Researcher: The surface this nanobody covers is mostly β-strand, with exposed aromatic rings among charged side chains. It belongs to a bacterial DUF3127 domain-containing protein.

The target sequence is MEFSGKIIAVLSPKSGVGKATGNEWKAQEYVIESHEQYPKRMCFEVFGGDKIQQFNIQLNEEITVSFDIDARQWQDRWFNSIRAWKVERETTGGLSSPATNVTYTSTPQPSPTNTPEFTQGDANDDLPF

The starting nanobody is DVQLVESGGGLVQAGGSLRLSCAASGFKYDPPVEYWGRQAPGKGREWVSGINLIDELAAYASSVKGRFTISRDNAKNTLYLQMNNLKPEDTALYYCVKSDDPRRLLYQTLSKDDYWGQGTQVTVSS

Structure prediction before any mutation:
Amino acid sequence: MEFSGKIIAVLSPKSGVGKATGNEWKAQEYVIESHEQYPKRMCFEVFGGDKIQQFNIQLNEEITVSFDIDARQWQDRWFNSIRAWKVERETTGGLSSPATNVTYTSTPQPSPTNTPEFTQGDANDDLPF
Amino acid sequence: DVQLVESGGGLVQAGGSLRLSCAASGFKYDPPVEYWGRQAPGKGREWVSGINLIDELAAYASSVKGRFTISRDNAKNTLYLQMNNLKPEDTALYYCVKSDDPRRLLYQTLSKDDYWGQGTQVTVSS
């Protein structure tokens, strides 16, 4: 399944330990918004430190995400997951052209300092108790 | 009635160990995410460790990683926190928390909308 659009959120990466395997896990979630007349949003997960680094998804990027939808049962309840396995980026024609045309039609990529909005809050204490 | 009861707190010297327990009752279906929070004197509450029962993934705050181990006995419906190599900064009221949100482990944050116990005191002397 594929979803194309703009990355509108990059959530903080998380890590931990799998109890069954003893192996470290890493995951990061993103939100992508479609360019349709009535935009849709999909929150999806990239699981694995290598995939997170390889995909290198940045805020405001225009990408196509290939993903799987799966459901897992806990007792009598079912929970969906949306997990990306591939990310594709449109090749800009300006980048492959001789130098003069690239400058007119391309803007520099946003800096990594354009931080995701979601990471600005206090992470461990939503509400005092 | 849903009820969460923590136990196993106490006074221990630095370098020592404690095992916290959380017994749960009254759930028709057990919440899929279970975690521990703590509140040190004069501070806000802090997320400590959690486990997702669907995929058996666990996570730990950086301050406790390698020292604390979360586990669960499904037959007893009891959540545990094994705390080793305790430090004075681990002194806090420790809360058992359960969440119906299967993504809570990925947030690694506290939520008032989750099910909270009353807490058990852990005091680590230097």

Modeller: All structures and binding effects here come from computation, not laboratory measurement. Numbering is sequential along each chain, with no antibody scheme. Each step is compared with the running best, initially the starting design.

Researcher: If the binder carries D30→Q + A58→F, does it hold the target more firmly?

Modeller: No, less firmly, by prediction, and no reliable pose emerges. D30 in CDR1 hydrogen-bonds to target W74 and Q75. A58 in CDR2 pairs its backbone with target V17 and lies against K19, where a ring may not fit. Either swap could be responsible.

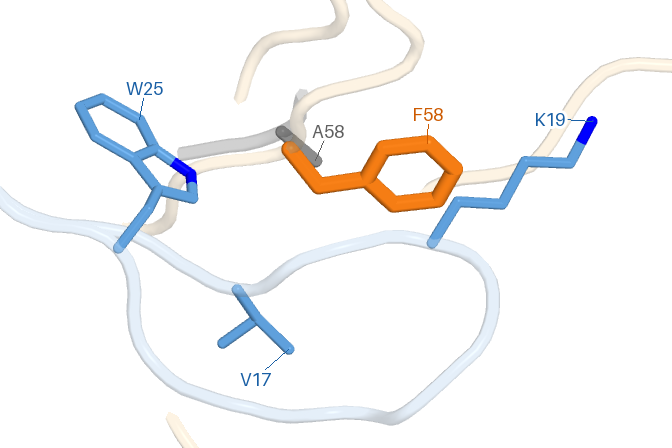
A58→F beside target V17, K19 and W25, with the old side chain gray, the new one orange and target residues blue. Each close-up shows one of several predicted models, with close polar atoms joined by dashes; only those that persist from model to model count as bonds in the text.

Researcher: Is P102→W in CDR3 a gain or a loss for binding?

Modeller: A predicted loss. The proline rests on target F79, whereas the variant has no dependable placement. Tryptophan may be too bulky, or the loop may need proline's rigidity.

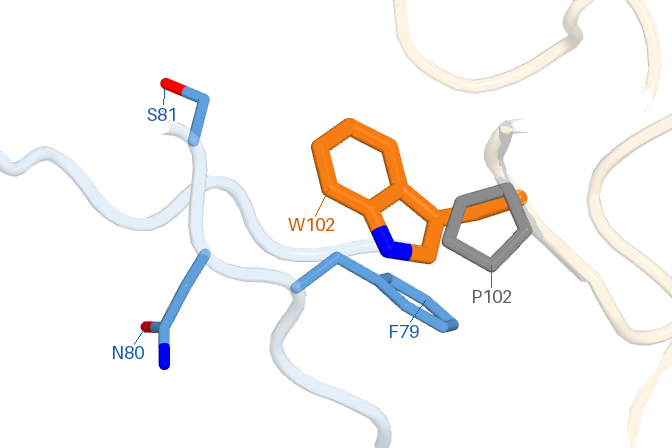
P102→W laid onto the earlier design's pose, near target F79, N80 and S81.

Researcher: Should P32→I + Q108→D count as a gain-of-binding variant?

Modeller: No, it is predicted to lose binding. P32 in CDR1 sits against target W74 and F79, and Q108 in CDR3 against K14. Aspartate might seem to suit that lysine, but the complex becomes too uncertain to read, and the two effects cannot be separated.

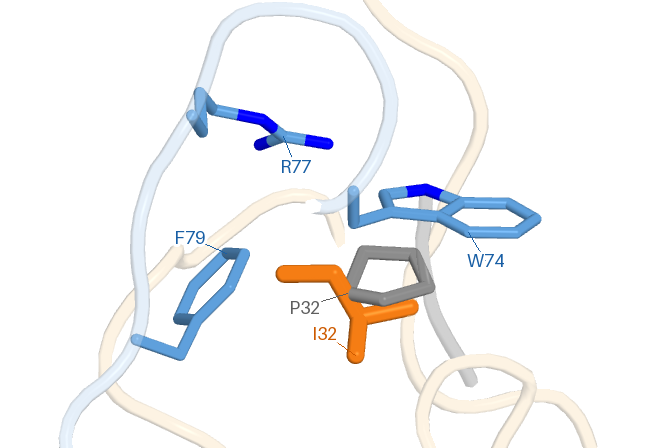
P32→I with target W74, R77 and F79.

Researcher: How does binding shift with Q108→H alone?

Modeller: It is expected to weaken, with no trustworthy pose. Flexible glutamine may lie along target K14 better than a rigid ring does, though that one contact hardly explains the result.

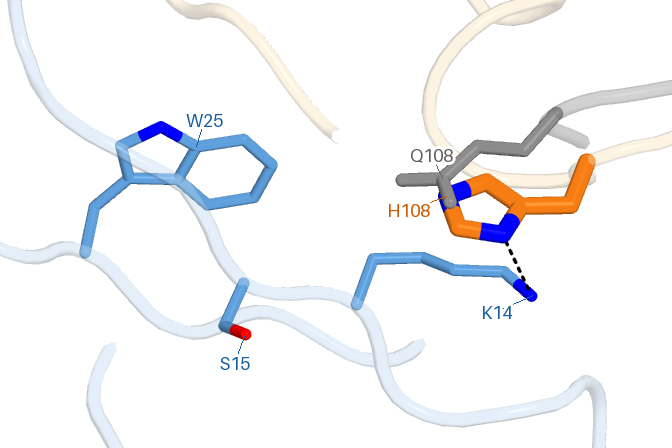
Q108→H with target K14, S15 and W25.

Researcher: With L106→E in CDR3, is the hold any firmer?

Modeller: No, the modelled hold is weaker and the docking uncertain. Leucine touches target W25 and E29. Glutamate would bring negative charge near E29 and E45, so repulsion is a plausible cause.

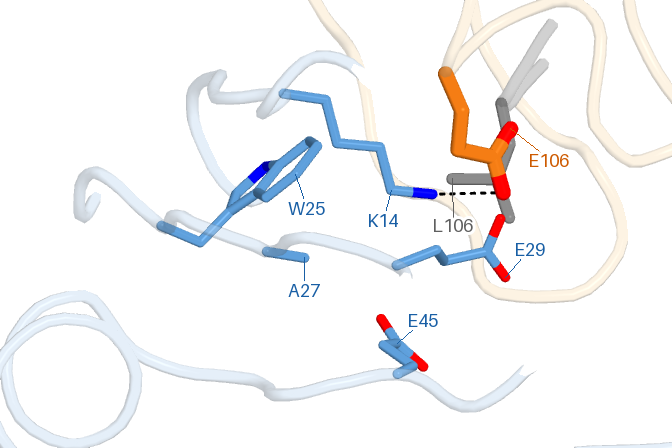
L106→E among target K14, W25, A27, E29 and E45.

Researcher: Is A59→S in CDR2 a gain or a loss?

Modeller: A computed loss. Alanine only grazes target S15, G16 and W25, yet adding a hydroxyl leaves no convincing pose. Such light contacts don't explain why.

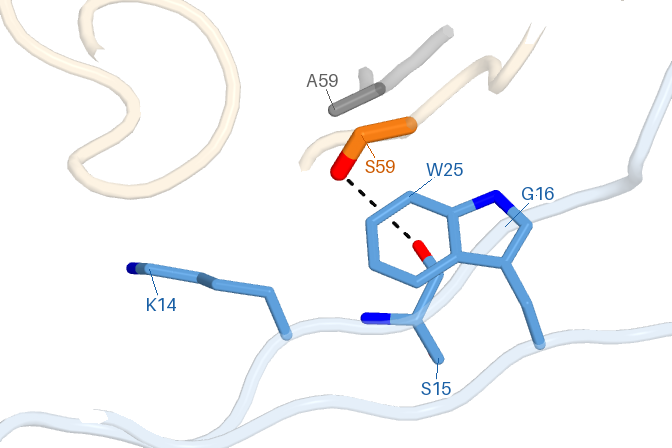
A59→S near target K14, S15, G16 and W25.

Researcher: Does P32→L + Y107→F qualify as gaining binding?

Modeller: No, it loses binding in the prediction, and its placement is unresolved. Y107 in CDR3 bonds to target K14 through its backbone, which phenylalanine could also do. Proline's fit against target W74 and F79 may matter, but both P32 replacements come with a second swap.

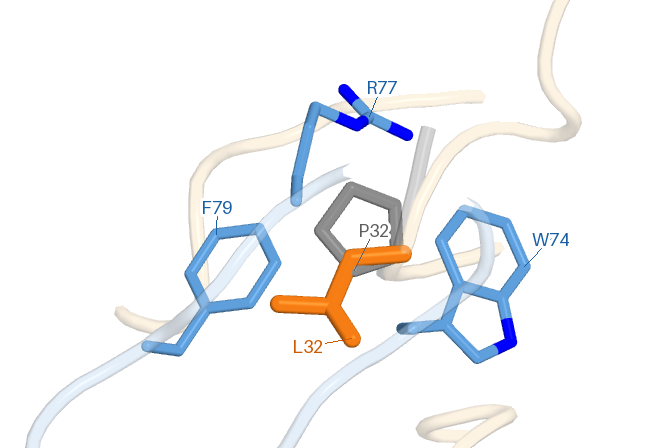
P32→L with target W74, R77 and F79.

Researcher: What happens to binding if the binder takes on D55→E + L106→R?

Modeller: It is predicted to strengthen, and this becomes the running best. R106 still touches target W25, adds A27 and forms a salt bridge with E45, despite the like charge of R83 nearby. In CDR2, D55 only brushes target R72, and E55 brushes R72 and R83. Together with the glutamate result, this suggests that position 106 suits positive charge, although neither swap is tested alone.

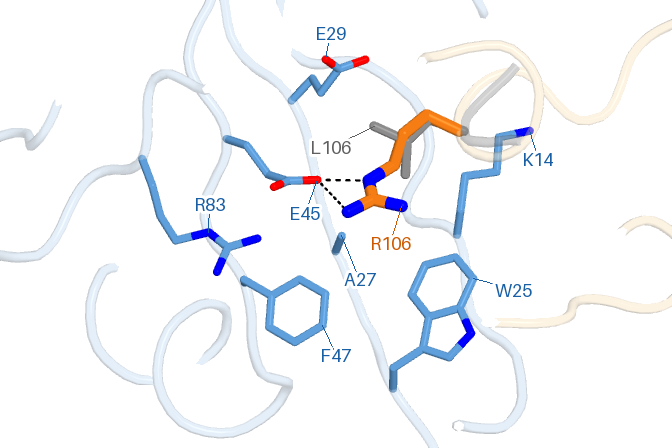
L106→R among target K14, W25, A27, E29, E45, F47 and R83.

Researcher: Does D100→S in CDR3 tighten the hold?

Modeller: No, the predicted hold is about as firm as before. Aspartate forms a salt bridge with target R77, which serine scarcely reaches. That bridge seems to contribute little, perhaps because water competes for the charges. The running best keeps D100.

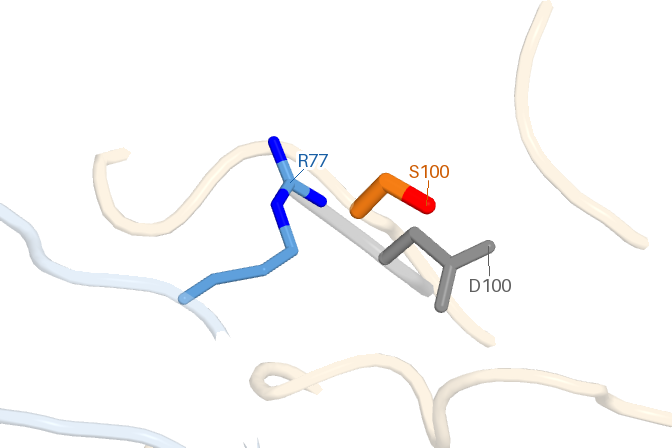
D100→S beside target R77.

Researcher: Is Y29→V in CDR1 a gain or a loss?

Modeller: Neither, as modelled. In the running best, tyrosine leans on target D76 and hydrogen-bonds to it. Valine settles against Q75 and R77 instead, apparently an even trade, and Y29 stays.

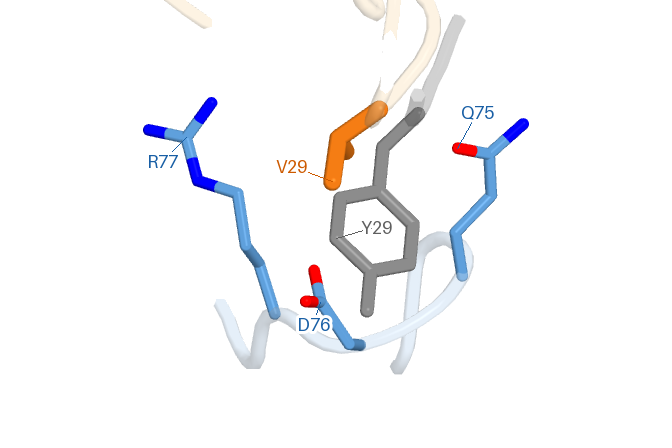
Y29→V near target Q75, D76 and R77.

Researcher: Should Y107→R be considered a gain-of-binding variant?

Modeller: Yes, it is predicted to gain binding, and it joins the running best. By now the tyrosine makes only glancing contact with target K14 and E29. Arginine forms a salt bridge with E29, which probably helps by matching more of the acidic patch.

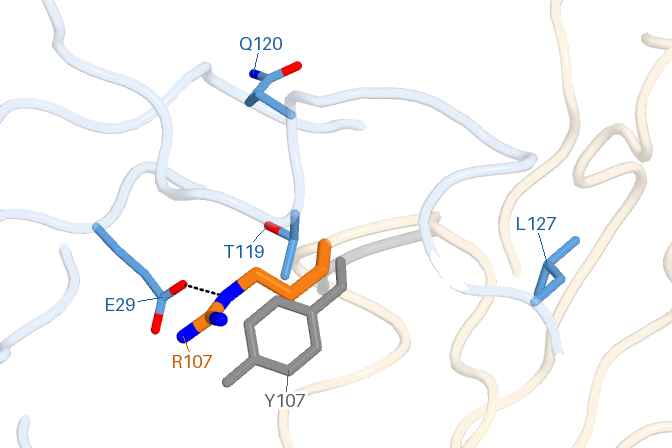
Y107→R with target E29, T119, Q120 and L127.

Researcher: How does binding respond to L57→F in CDR2?

Modeller: It is not expected to shift. Both side chains nestle against target W25 and F47. Phenylalanine adds G18, and binder E55 no longer sits close to the like charge of target E45, but there is no net benefit. Either hydrophobic residue seems adequate, and L57 remains.

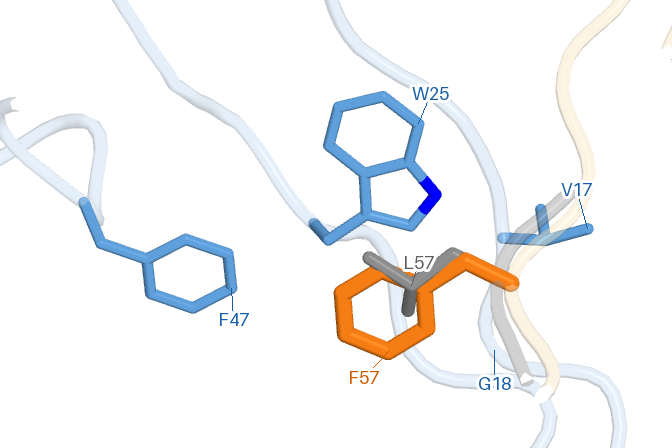
L57→F with target V17, G18, W25 and F47.

Researcher: Given R107→Q + T109→L, does the binder grip more firmly?

Modeller: No, less firmly, the prediction says. Q107 gives up the salt bridge to target E29 and only skims K14, while binder R106 picks up contact with target W25. Neither residue at CDR3 position 109 touches the target steadily. The lost bridge is the likelier cause, though an indirect effect of L109 is possible.

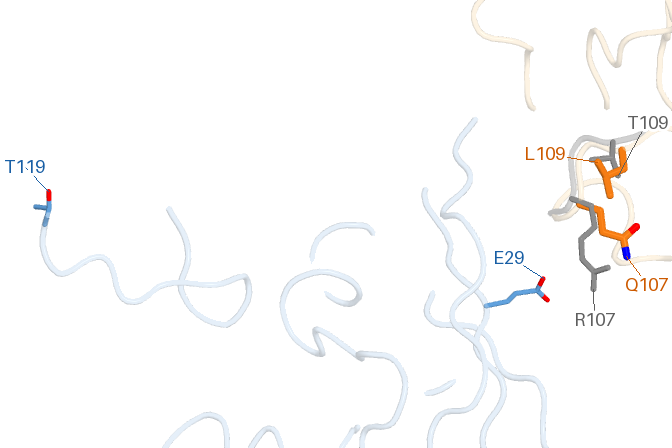
R107→Q + T109→L, with target E29 and T119.

Researcher: Does L53→F in CDR2 bring a gain or a loss?

Modeller: A large predicted loss. Leucine and phenylalanine both lie against target W74, so the contacts don't account for it. The stiff ring may disturb the loop's fit.

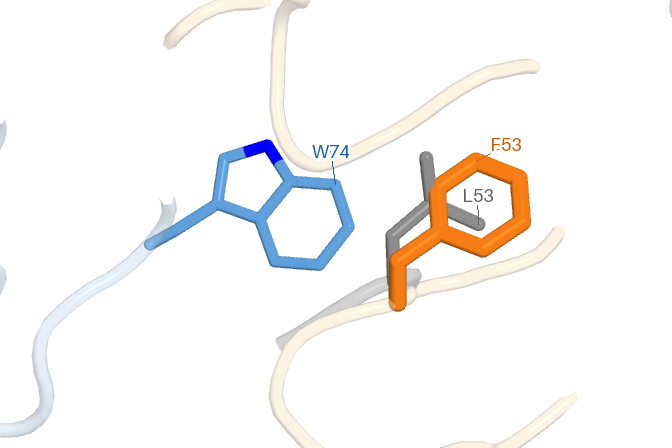
L53→F beside target W74.

Researcher: Is I54→W in CDR2 a gain-of-binding variant?

Modeller: Yes, a computed gain, and it is carried forward. Isoleucine touches target R72, W74 and F79, whereas tryptophan lies on F79 and N80, and the pose shifts. Binder E55 gains a backbone hydrogen bond to target R72 and a salt bridge with R83. The binder's own framework R72 now meets target W74, which binder P32 leaves. The benefit may come from this reseating as much as from the broad ring.

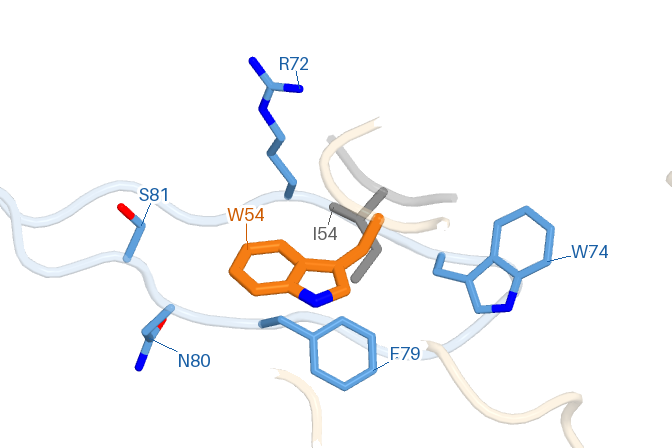
I54→W among target R72, W74, F79, N80 and S81.

Researcher: Where does binding go with L57→G + A59→S?

Modeller: It is predicted to weaken greatly, and no credible pose remains. Glycine removes the side chain covering target W25 and F47, and may loosen the neighbouring backbone pairing. A59→S, at a position just touching target S15, G16 and W25, is already unfavorable alone in the starting design, so both may contribute.

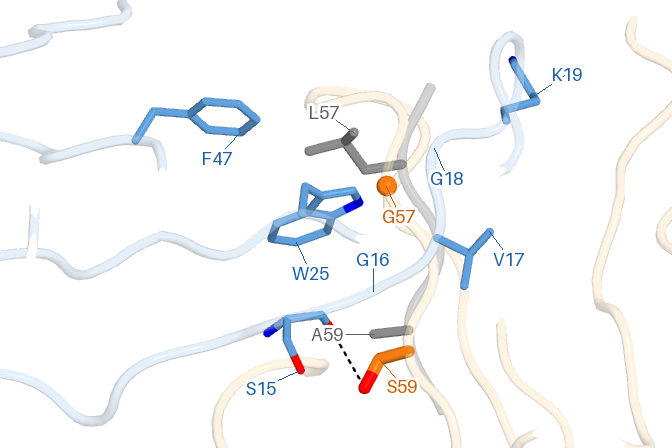
L57→G + A59→S with target S15, G16, V17, G18, K19, W25 and F47.

Researcher: Which design comes out best overall?

Modeller: The one carrying I54→W + D55→E + L106→R + Y107→R. Its predicted binding is far better than the start's, with moderate confidence in the interface.

Its sequence is DVQLVESGGGLVQAGGSLRLSCAASGFKYDPPVEYWGRQAPGKGREWVSGINLWEELAAYASSVKGRFTISRDNAKNTLYLQMNNLKPEDTALYYCVKSDDPRRLRRQTLSKDDYWGQGTQVTVSS

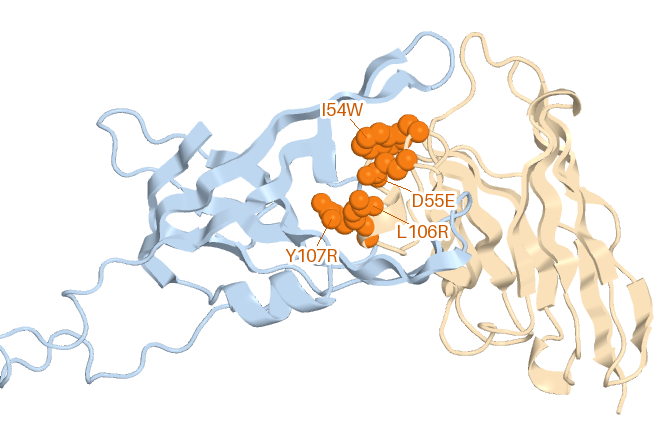
The whole final complex, with the target pale blue, the binder pale orange and side chains that differ from the start as orange spheres.

Researcher: What does this target want from a binder?

Modeller: The predictions favor positive charge facing target E29 and E45, supplied by binder R103, R106 and R107. They also favor hydrophobic cover for the target's rings: leucine or phenylalanine at binder 57 against W25 and F47, leucine at 53 against W74, and tryptophan at 54 and proline at 102 against F79. Binder E56 and A58 pair their backbones with target K19 and V17, while binder E55 meets target R83.

Binder positions 29 and 100 tolerate the swaps tried. The predictions argue against glutamate at 106, phenylalanine at 53, tryptophan at 102, serine at 59 and histidine at 108. Replacing binder D30, P32 or A58, or putting glycine at 57 or glutamine at 107, also looks risky, though that evidence comes only from paired swaps.